Nanobody CDR mutations against a FeoA-like domain

The target is a ferrous iron transporter FeoA-like domain-containing protein from Pseudomonadota, and the binder is a nanobody (VHH). Residues are numbered sequentially along each chain shown, not by an antibody scheme.

Target sequence: MATMIDSLVTVPRNQRATVFAIEWERLAQPEARRLRELGFDEGVGVEVLHRARLGSGPIACRIGRMTVALRRTVAAAISVSAND

Starting binder sequence: QVQLQESGGGLVQAGGSLRLSCAVSGSISSILEMDWYRQAPGKQRELVASLPSDGTGAYADSVKGRFTITRDNAKNTVYLQMNSLKPEDTAVYYCHADLTLRGPRPITYDYWGQGTQVTVSS

Structure prediction before any mutation:
Amino acid sequence: MATMIDSLVTVPRNQRATVFAIEWERLAQPEARRLRELGFDEGVGVEVLHRARLGSGPIACRIGRMTVALRRTVAAAISVSAND
Amino acid sequence: QVQLQESGGGLVQAGGSLRLSCAVSGSISSILEMDWYRQAPGKQRELVASLPSDGTGAYADSVKGRFTITRDNAKNTVYLQMNSLKPEDTAVYYCHADLTLRGPRPITYDYWGQGTQVTVSS
């Protein structure tokens, strides 16, 4: 693969990634505040744990010691690079 | 070891109701999604309802408005309330969970229950 920058939405289950960029301007204020409170920022490690099976259900991920659920529209604003 | 134990299946007349339960036991760290599938004779297993960790239930079109999935987090138990049952709802219903385990391996695994028979007579 020549490029490893992906949306968090597309990261396979049980795969670690590093936050590359967050498109803060795409997020409503409460969504942006929640991401900041959870510790999302450039260079932060995140692991995708599960994507909901039906509809536009959430993406579950781990950041630090927390397991959190993000709406897909929120996760789509988060770009990541692959971790070793 | 994780186990999923279904209960609440049985025989019911059309128009009736049943409530299925599925209890999850074991050294569980997080439950990320709990689902109900069903498999009628001669058909492929199909996803009926799902409950992701955000608590918003989602449903197959064939059961929307009649079935409700809920969860008691304290008991690690998911329920499927089935109302206005029809003969075509006859199937073995399976509980399914996506979860992480306590311990040093914090990845997601999935587990199935043994299934419970639901039979809807006319």
């Amino acid at each position: 693969m020549a490029t490893m920058i992906d949306s968090l939405v597309t990261v396979p289950r049980n795969q670690r990634a590093t936050v590359f960029a967050i498109e803060w301007e795409r997020l409503a204020q409460p969504e942006a505040r929640r991401l900041r409170e959870l510790g999302f920022d450039e260079g932060v490690g995140v692991e995708v744990l599960h994507r909901a099976r039906l509809g536009s259900g959430p993406i579950a991920c781990r950041i630090g010691r927390m397991t959190v659920a993000l709406r897909r529209t929120v996760a789509a604003a988060i770009s990541v690079s692959a971790n070793d | 070891q994780v186990q999923l134990q279904e209960s609440g299946g049985g025989l019911v007349q059309a128009g009736g109701s049943l409530r299925l339960s599925c209890a999850v036991s074991g050294s569980i760290s997080s439950i990320l999604e709990m689902d109900w599938y069903r498999q009628a004779p001669g058909k492929q297993r199909e996803l009926v309802a799902s409950l992701p960790s955000d608590g918003t239930g989602a449903y197959a079109d064939s059961v929307k408005g009649r079935f409700t999935i809920t969860r008691d987090n304290a008991k690690n138990t998911v329920y499927l309330q089935m109302n206005s049952l029809k003969p075509e709802d006859t199937a073995v219903y399976y509980c399914h969970a996506d979860l992480t385990l306590r311990g040093p391996r914090p990845i997601t695994y999935d587990y199935w229950g043994q299934g419970t028979q639901v039979t809807v007579s006319s």

The site poses a mixed chemical problem. Target arginines R13, R53 and R62 bring positive charge and want acids or hydrogen-bonding partners. Between them lie greasy or small residues, L49, L54, A52, A60, V68 and A69, which want close nonpolar packing. The exposed strand residues also offer backbone groups for hydrogen bonds. The starting nanobody answers with acids E33, D35, D98 and D110, with leucines L32 and L47, and with T108 in CDR3, which bonds to target N14 and to the backbone of target L49. Every structure and every outcome here is computed, not measured: each mutation is judged on a predicted model of the complex and on how its interface scores. "The parent" is the best design so far, and each step starts from it.

Step 1. The mutation is S50N, in CDR2. It is inferior to the parent by the score, so the starting design stays the parent. Binder S50 only grazes target L54, whereas N50 packs against it. The added contact does not explain the loss, and nothing else in the modelled interface does either.

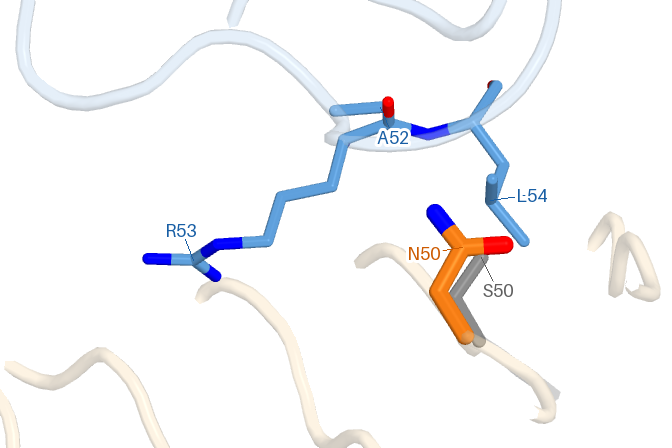
Close-up of S50N, with the old side chain gray, the new one orange, and target residues A52, R53 and L54 blue. Each close-up shows one of several predicted models, with close polar atoms joined by dashes; the text goes by what most predictions agree on, which may be fewer bonds.

Step 2. Four mutations enter together: S50T/D54E/Y59R in CDR2 and T108I in CDR3. The set is expected to reduce affinity greatly, and the parent is kept. In the parent, binder D54 packs on target P58, and T108 holds target N14 and the L49 backbone. The new model is too uncertain to show what replaces these contacts. Isoleucine cannot hydrogen-bond through its side chain, which may contribute, but four changes at once leave the cause unassigned.

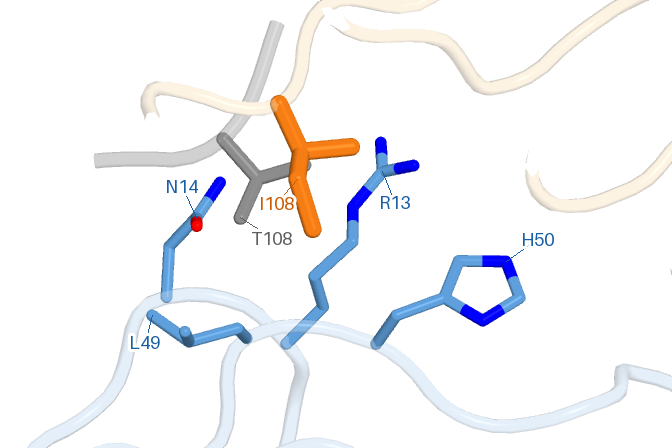
Close-up of T108I, with target residues R13, N14, L49 and H50.

Step 3. T108E changes one CDR3 residue. It underperforms the parent by a wide margin in silico and is dropped. Binder T108 packs on target R13, and its side chain hydrogen-bonds to N14 and to the L49 backbone, while its own backbone also bonds to N14. With glutamate the prediction finds no dependable binding arrangement. The likely problem is size and charge: glutamate is longer than threonine, and being near R13 does not appear to compensate.

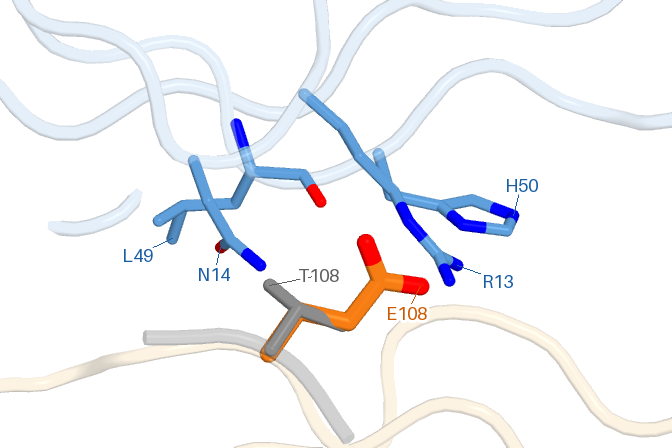
Close-up of T108E, with target residues R13, N14, L49 and H50.

Step 4. S53P alters the CDR2 loop. Predicted affinity decreases, and the parent is unchanged. Binder S53 lies close to target A69 with little real contact. P53 packs on target P58 and A60 instead, and binder E33 gains packing on A52. These gains run against the result, so the contacts leave it unexplained.

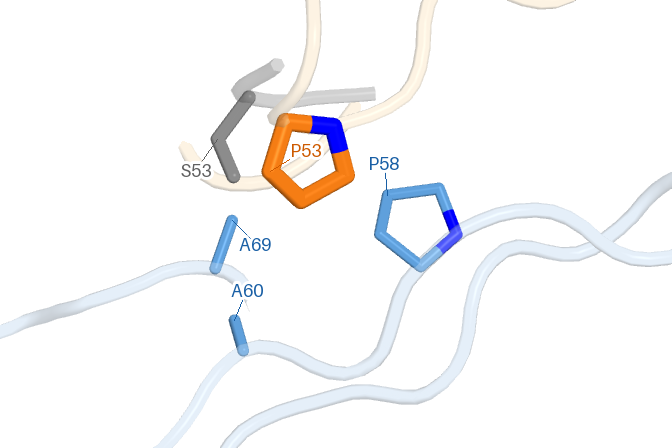
Close-up of S53P, with target residues P58, A60 and A69.

Step 5. The set is S30Y in CDR1, D54K/A58T in CDR2 and Y109L in CDR3. It is expected to hurt binding badly, and the parent stays. Binder D54 packs on target P58 and A58 on L54, while S30 and Y109 make only marginal contact with T67 and R13. No trustworthy pose emerges for the set. D54K puts a positive charge on a binder surface that faces several arginines, a plausible but unproven contributor among four changes.

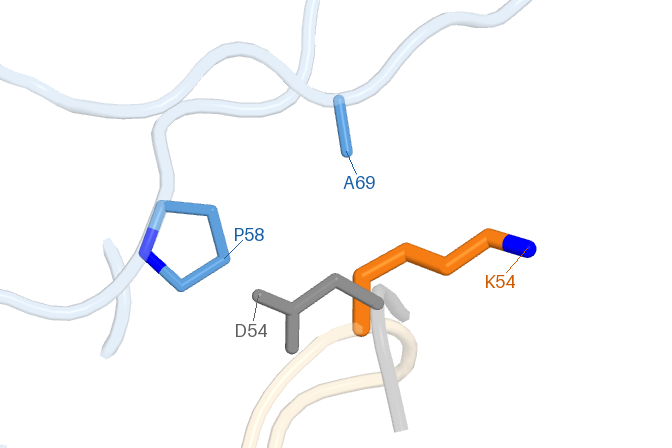
Close-up of D54K, with target residues P58 and A69.

Step 6. T100A trims a CDR3 side chain. It is inferior to the parent by the score and is not carried forward. Neither T100 nor A100 makes a steady contact with the target. What changes is nearby: the backbone of binder P106 loses its hydrogen bond to target R62. That loss may account for the drop, which would make the effect of position 100 an indirect one.

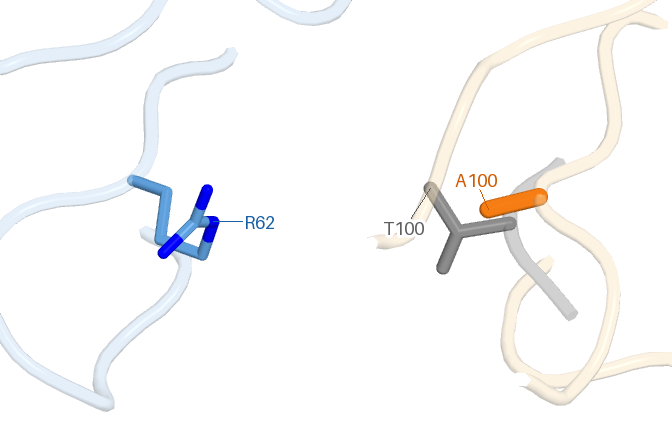
Close-up of T100A, with target residue R62.

Step 7. D110I replaces an acid near the end of CDR3. The score places it far below the parent, which is retained. Binder D110 forms a salt bridge with target R13. Isoleucine has no charge to offer that arginine, and the model no longer commits to a pose. Losing the charge pair is the simplest inference.

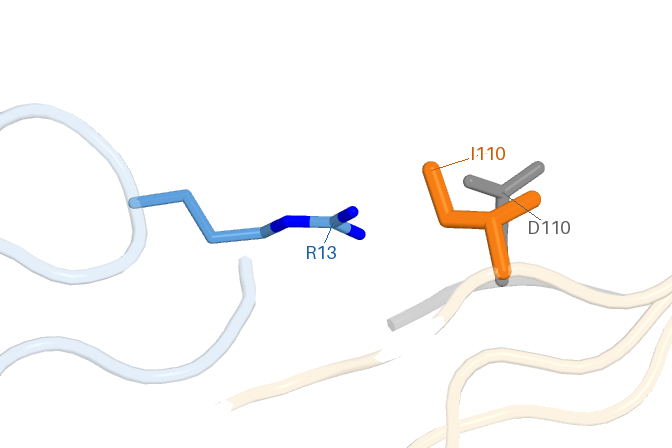
Close-up of D110I, the variant laid onto the earlier design's pose, with target residue R13.

Step 8. T108V returns to the CDR3 threonine. It is expected to reduce affinity strongly, and the parent stands. Valine is close to threonine in size and shape but has no hydroxyl, so it cannot make the side-chain hydrogen bonds to target N14 and the L49 backbone. The predicted pose is unreliable. Since the size is nearly preserved, the missing hydroxyl is the probable cause.

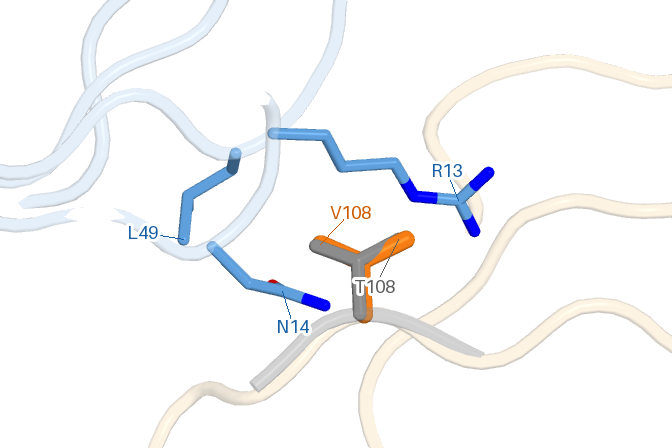
Close-up of T108V, with target residues R13, N14 and L49.

Step 9. S53M puts a longer side chain at the CDR2 position already tried as proline. It outperforms the parent in silico and becomes the new parent. Where S53 only skirts target A69, M53 packs on T67, V68 and A69, and binder E33 also gains packing on A52. A long, flexible, nonpolar side chain probably suits this largely nonpolar patch.

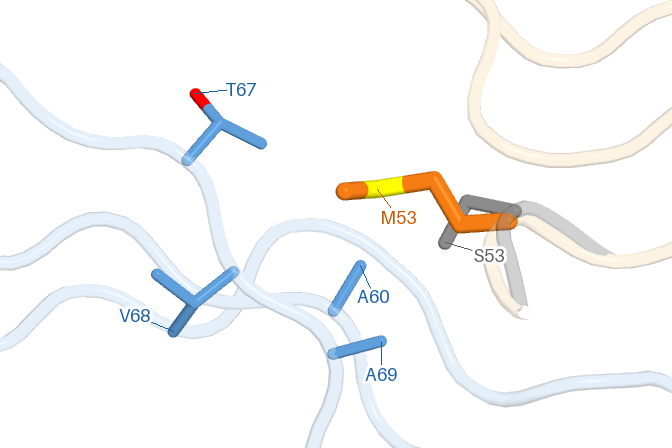
Close-up of S53M, with target residues A60, T67, V68 and A69.

Step 10. A58G removes a methyl group in CDR2. Predicted affinity is about level with the parent, so the mutation is not carried forward. Binder A58 packs on target L54, and G58 hardly reaches it. The methyl group's contact with L54 therefore seems to be worth little here.

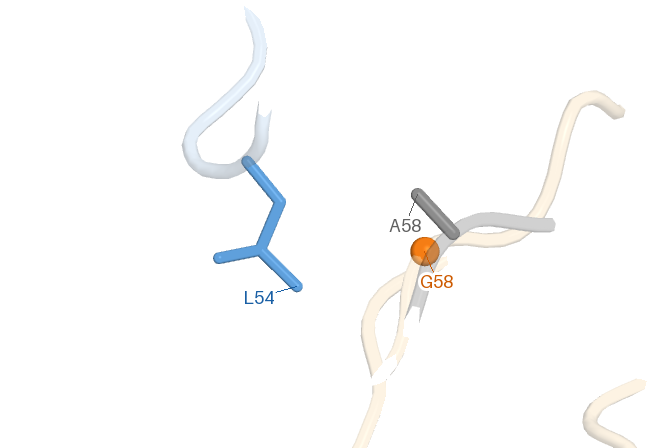
Close-up of A58G, with target residue L54.

Step 11. The set is D35I in CDR1, P52R in CDR2 and I107N/T108W in CDR3. It is expected to hurt severely, and the parent is kept. It removes an acid that pairs with target R53, a proline that packs on A52 and P58, an isoleucine that packs on N14, and the hydrogen-bonding T108. The prediction offers no pose worth reading. Tryptophan is much bulkier than threonine and may not fit, though the blame cannot be divided among the four.

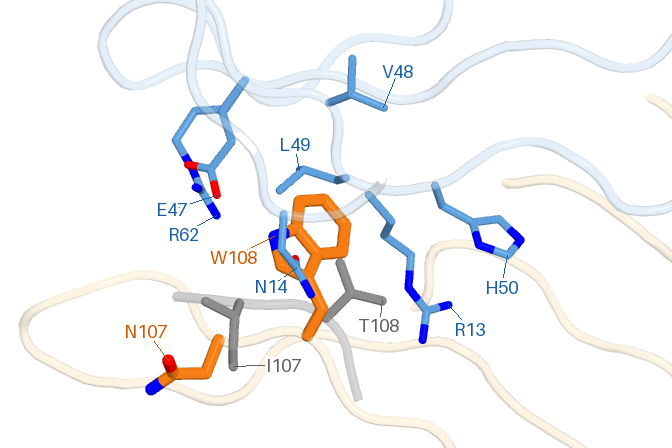
Close-up of T108W and I107N, the variant laid onto the earlier design's pose, with target residues R13, N14, E47, V48, L49, H50 and R62.

Step 12. H96E changes a residue at the start of CDR3. It is superior to the parent by the score and takes over as the parent. Binder H96 sits beside target R53 with almost no contact, and E96 forms a salt bridge with it. An acid facing an arginine is a straightforward charge match, and probably the source of the gain.

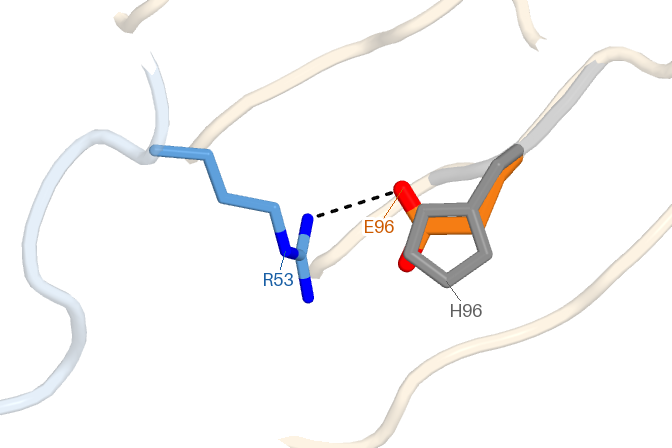
Close-up of H96E, with target residue R53.

Step 13. Four mutations span all three loops: E33H in CDR1, M53F in CDR2 and D98T/D110Q in CDR3. The set falls far below the parent in silico and is rejected. Three acids disappear, among them E33, which pairs with target R53 and bonds to H50, and D98, which pairs with R13 and R53. The model gives no credible pose. Lost negative charge opposite the arginines is a reasonable suspicion, but the effect of M53F cannot be separated from it.

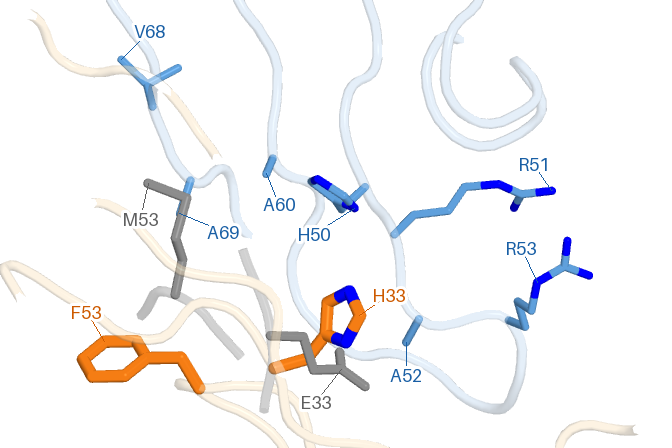
Close-up of E33H and M53F, with target residues H50, R51, A52, R53, A60, V68 and A69.

Step 14. The set is L32I/E33V in CDR1 and P52A/M53K in CDR2. Predicted affinity decreases sharply, and the parent holds. Binder L32 packs on target L49, H50 and A60, E33 engages H50 and R53, P52 covers A52 and P58, and M53 covers T67, V68 and A69. None of this can be traced in the new model, which is not dependable. E33V gives up a charge opposite R53, one likely cost among several possible ones.

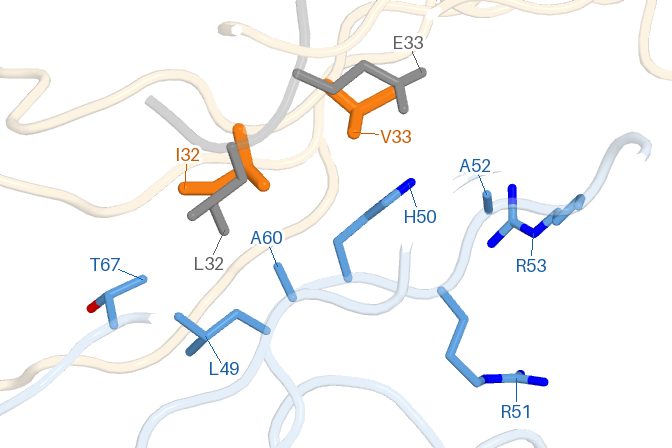
Close-up of E33V and L32I, with target residues L49, H50, R51, A52, R53, A60 and T67.

Step 15. D98M swaps a CDR3 acid for a nonpolar side chain. It scores about even with the parent, which remains in place. Binder D98 forms salt bridges with target R13 and R53 and packs on H50. M98 packs on H50 and R53, and the salt bridge between binder E33 and R53 also disappears. The new packing may offset the lost charge pairs, so an acid at 98 does not look essential.

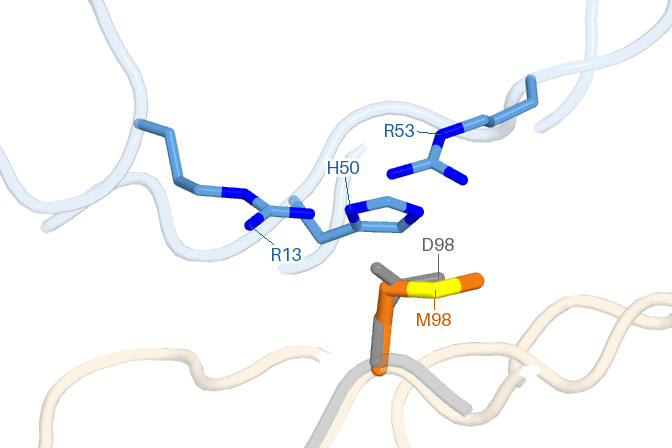
Close-up of D98M, with target residues R13, H50 and R53.

Step 16. T108V is repeated, now on the improved parent. Again it is expected to reduce affinity greatly, and the parent stays. This time the pose can be read. V108 still packs on target R13, N14 and L49, and its backbone still bonds to N14. Only the side-chain hydrogen bonds to N14 and the L49 backbone are gone, which strengthens the inference that the hydroxyl matters.

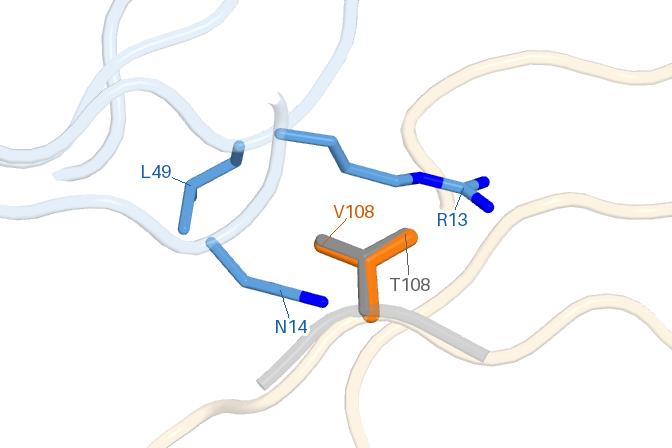
Close-up of T108V on the later parent, with target residues R13, N14 and L49.

Step 17. The set is L32A in CDR1, Y59S in CDR2 and E96D/Y109T in CDR3. It is much inferior to the parent by the score and is set aside. A32 keeps packing on target H50 but loses L49 and A60. D96 preserves the salt bridge with R53. Elsewhere, binder P52 loses P58 and M53 loses T67 and V68, despite a new salt bridge between D110 and R53. Reduced nonpolar packing fits the result, though no single mutation can be blamed.

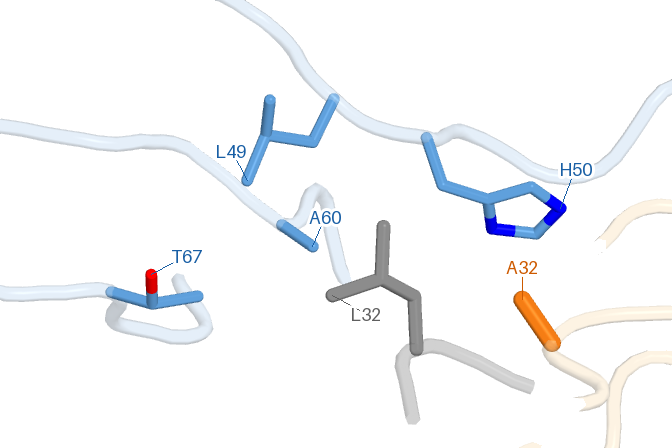
Close-up of L32A, with target residues L49, H50, A60 and T67.

Step 18. T108Y tests a larger side chain that still has a hydroxyl. It underperforms heavily in silico, and the parent is unchanged. Y108 hydrogen-bonds to target R13 and R53 and packs on R13 and H50, but the bonds to N14 and the L49 backbone are lost. Binder I107 also leaves N14, and binder R105 comes near R62, a like charge. Tyrosine is probably too large to take over threonine's role.

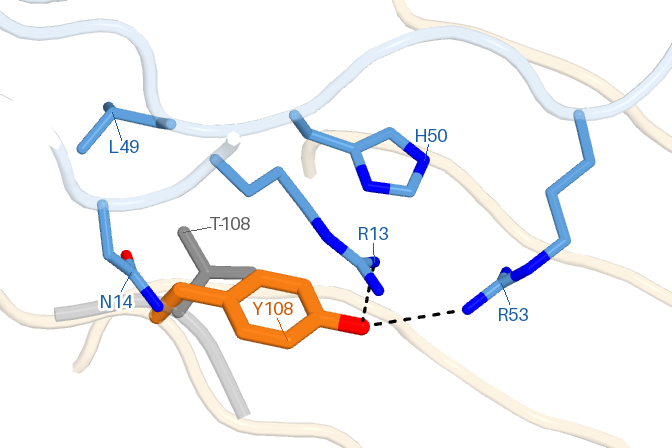
Close-up of T108Y, with target residues R13, N14, L49, H50 and R53.

Step 19. The set is S50N/Y59N in CDR2 and D98S/T100V in CDR3. It is expected to enhance affinity and becomes the parent. S98 replaces salt bridges to target R13 and R53 with hydrogen bonds to both, and still packs on H50. Binder D110 gains a salt bridge with R53, which may make up for the charge lost at 98. N50 packs on L54 as S50 does in this parent, N59 changes little, and V100 only brushes R62. The gain belongs to the set, not to any one member.

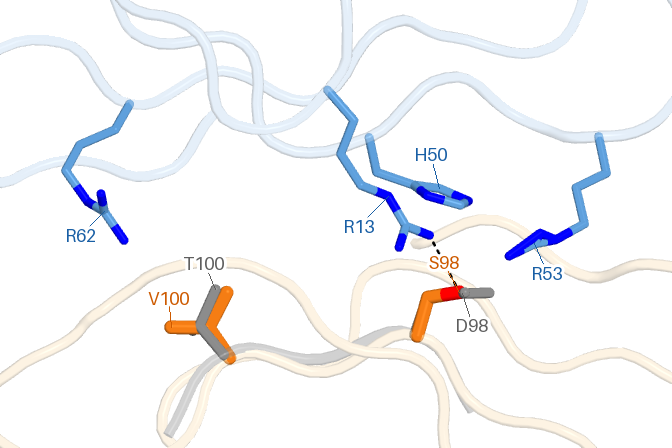
Close-up of D98S and T100V, with target residues R13, H50, R53 and R62.

The best design overall is the one from step 19. It differs from the start by S50N/S53M/Y59N/H96E/D98S/T100V, and it is predicted to be far better than the starting nanobody.

Final binder sequence: QVQLQESGGGLVQAGGSLRLSCAVSGSISSILEMDWYRQAPGKQRELVANLPMDGTGANADSVKGRFTITRDNAKNTVYLQMNSLKPEDTAVYYCEASLVLRGPRPITYDYWGQGTQVTVSS

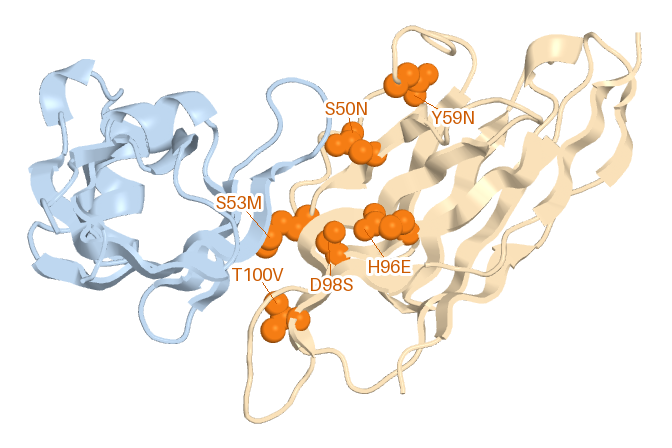
The whole final complex, with the target pale blue, the binder pale orange, and the side chains that differ from the start shown as orange spheres.

What this target wants from a binder, as far as the predictions go, is acids for its arginines, nonpolar cover for its small and greasy residues, and one small hydroxyl in the right place.

Position 108 gives the firmest lesson. The predictions favor threonine: valine, glutamate and tyrosine each fail badly alone, and isoleucine and tryptophan appear only in sets that fail. Both the hydroxyl and the modest size seem to matter.

For target R53 and R13, the predictions favor glutamate at 96 and aspartate at 110. Aspartate at 96 keeps its salt bridge but is seen only in a failing set. E33 and D35 also serve R53, and are replaced only within failing sets, so keeping them is prudent rather than proven. Position 98 is more tolerant: methionine is neutral, and serine belongs to a successful set.

For the nonpolar patch at T67, V68 and A69, methionine at 53 is favored over serine, while proline is worse than serine. Phenylalanine and lysine there remain unresolved. L32, P52 and I107 supply further packing, and the sets that alter them all fail, again without isolating a cause.

Some positions depend on context or matter little. Asparagine at 50 hurts alone on the starting design yet sits in the winning set, alanine at 100 hurts while valine there is part of that set, and glycine at 58 is neutral.

The main things to avoid are any replacement of T108 and the loss of the acid at 110. It also seems wise not to change several contact residues at once, since most such sets fail and teach little about which change did the harm.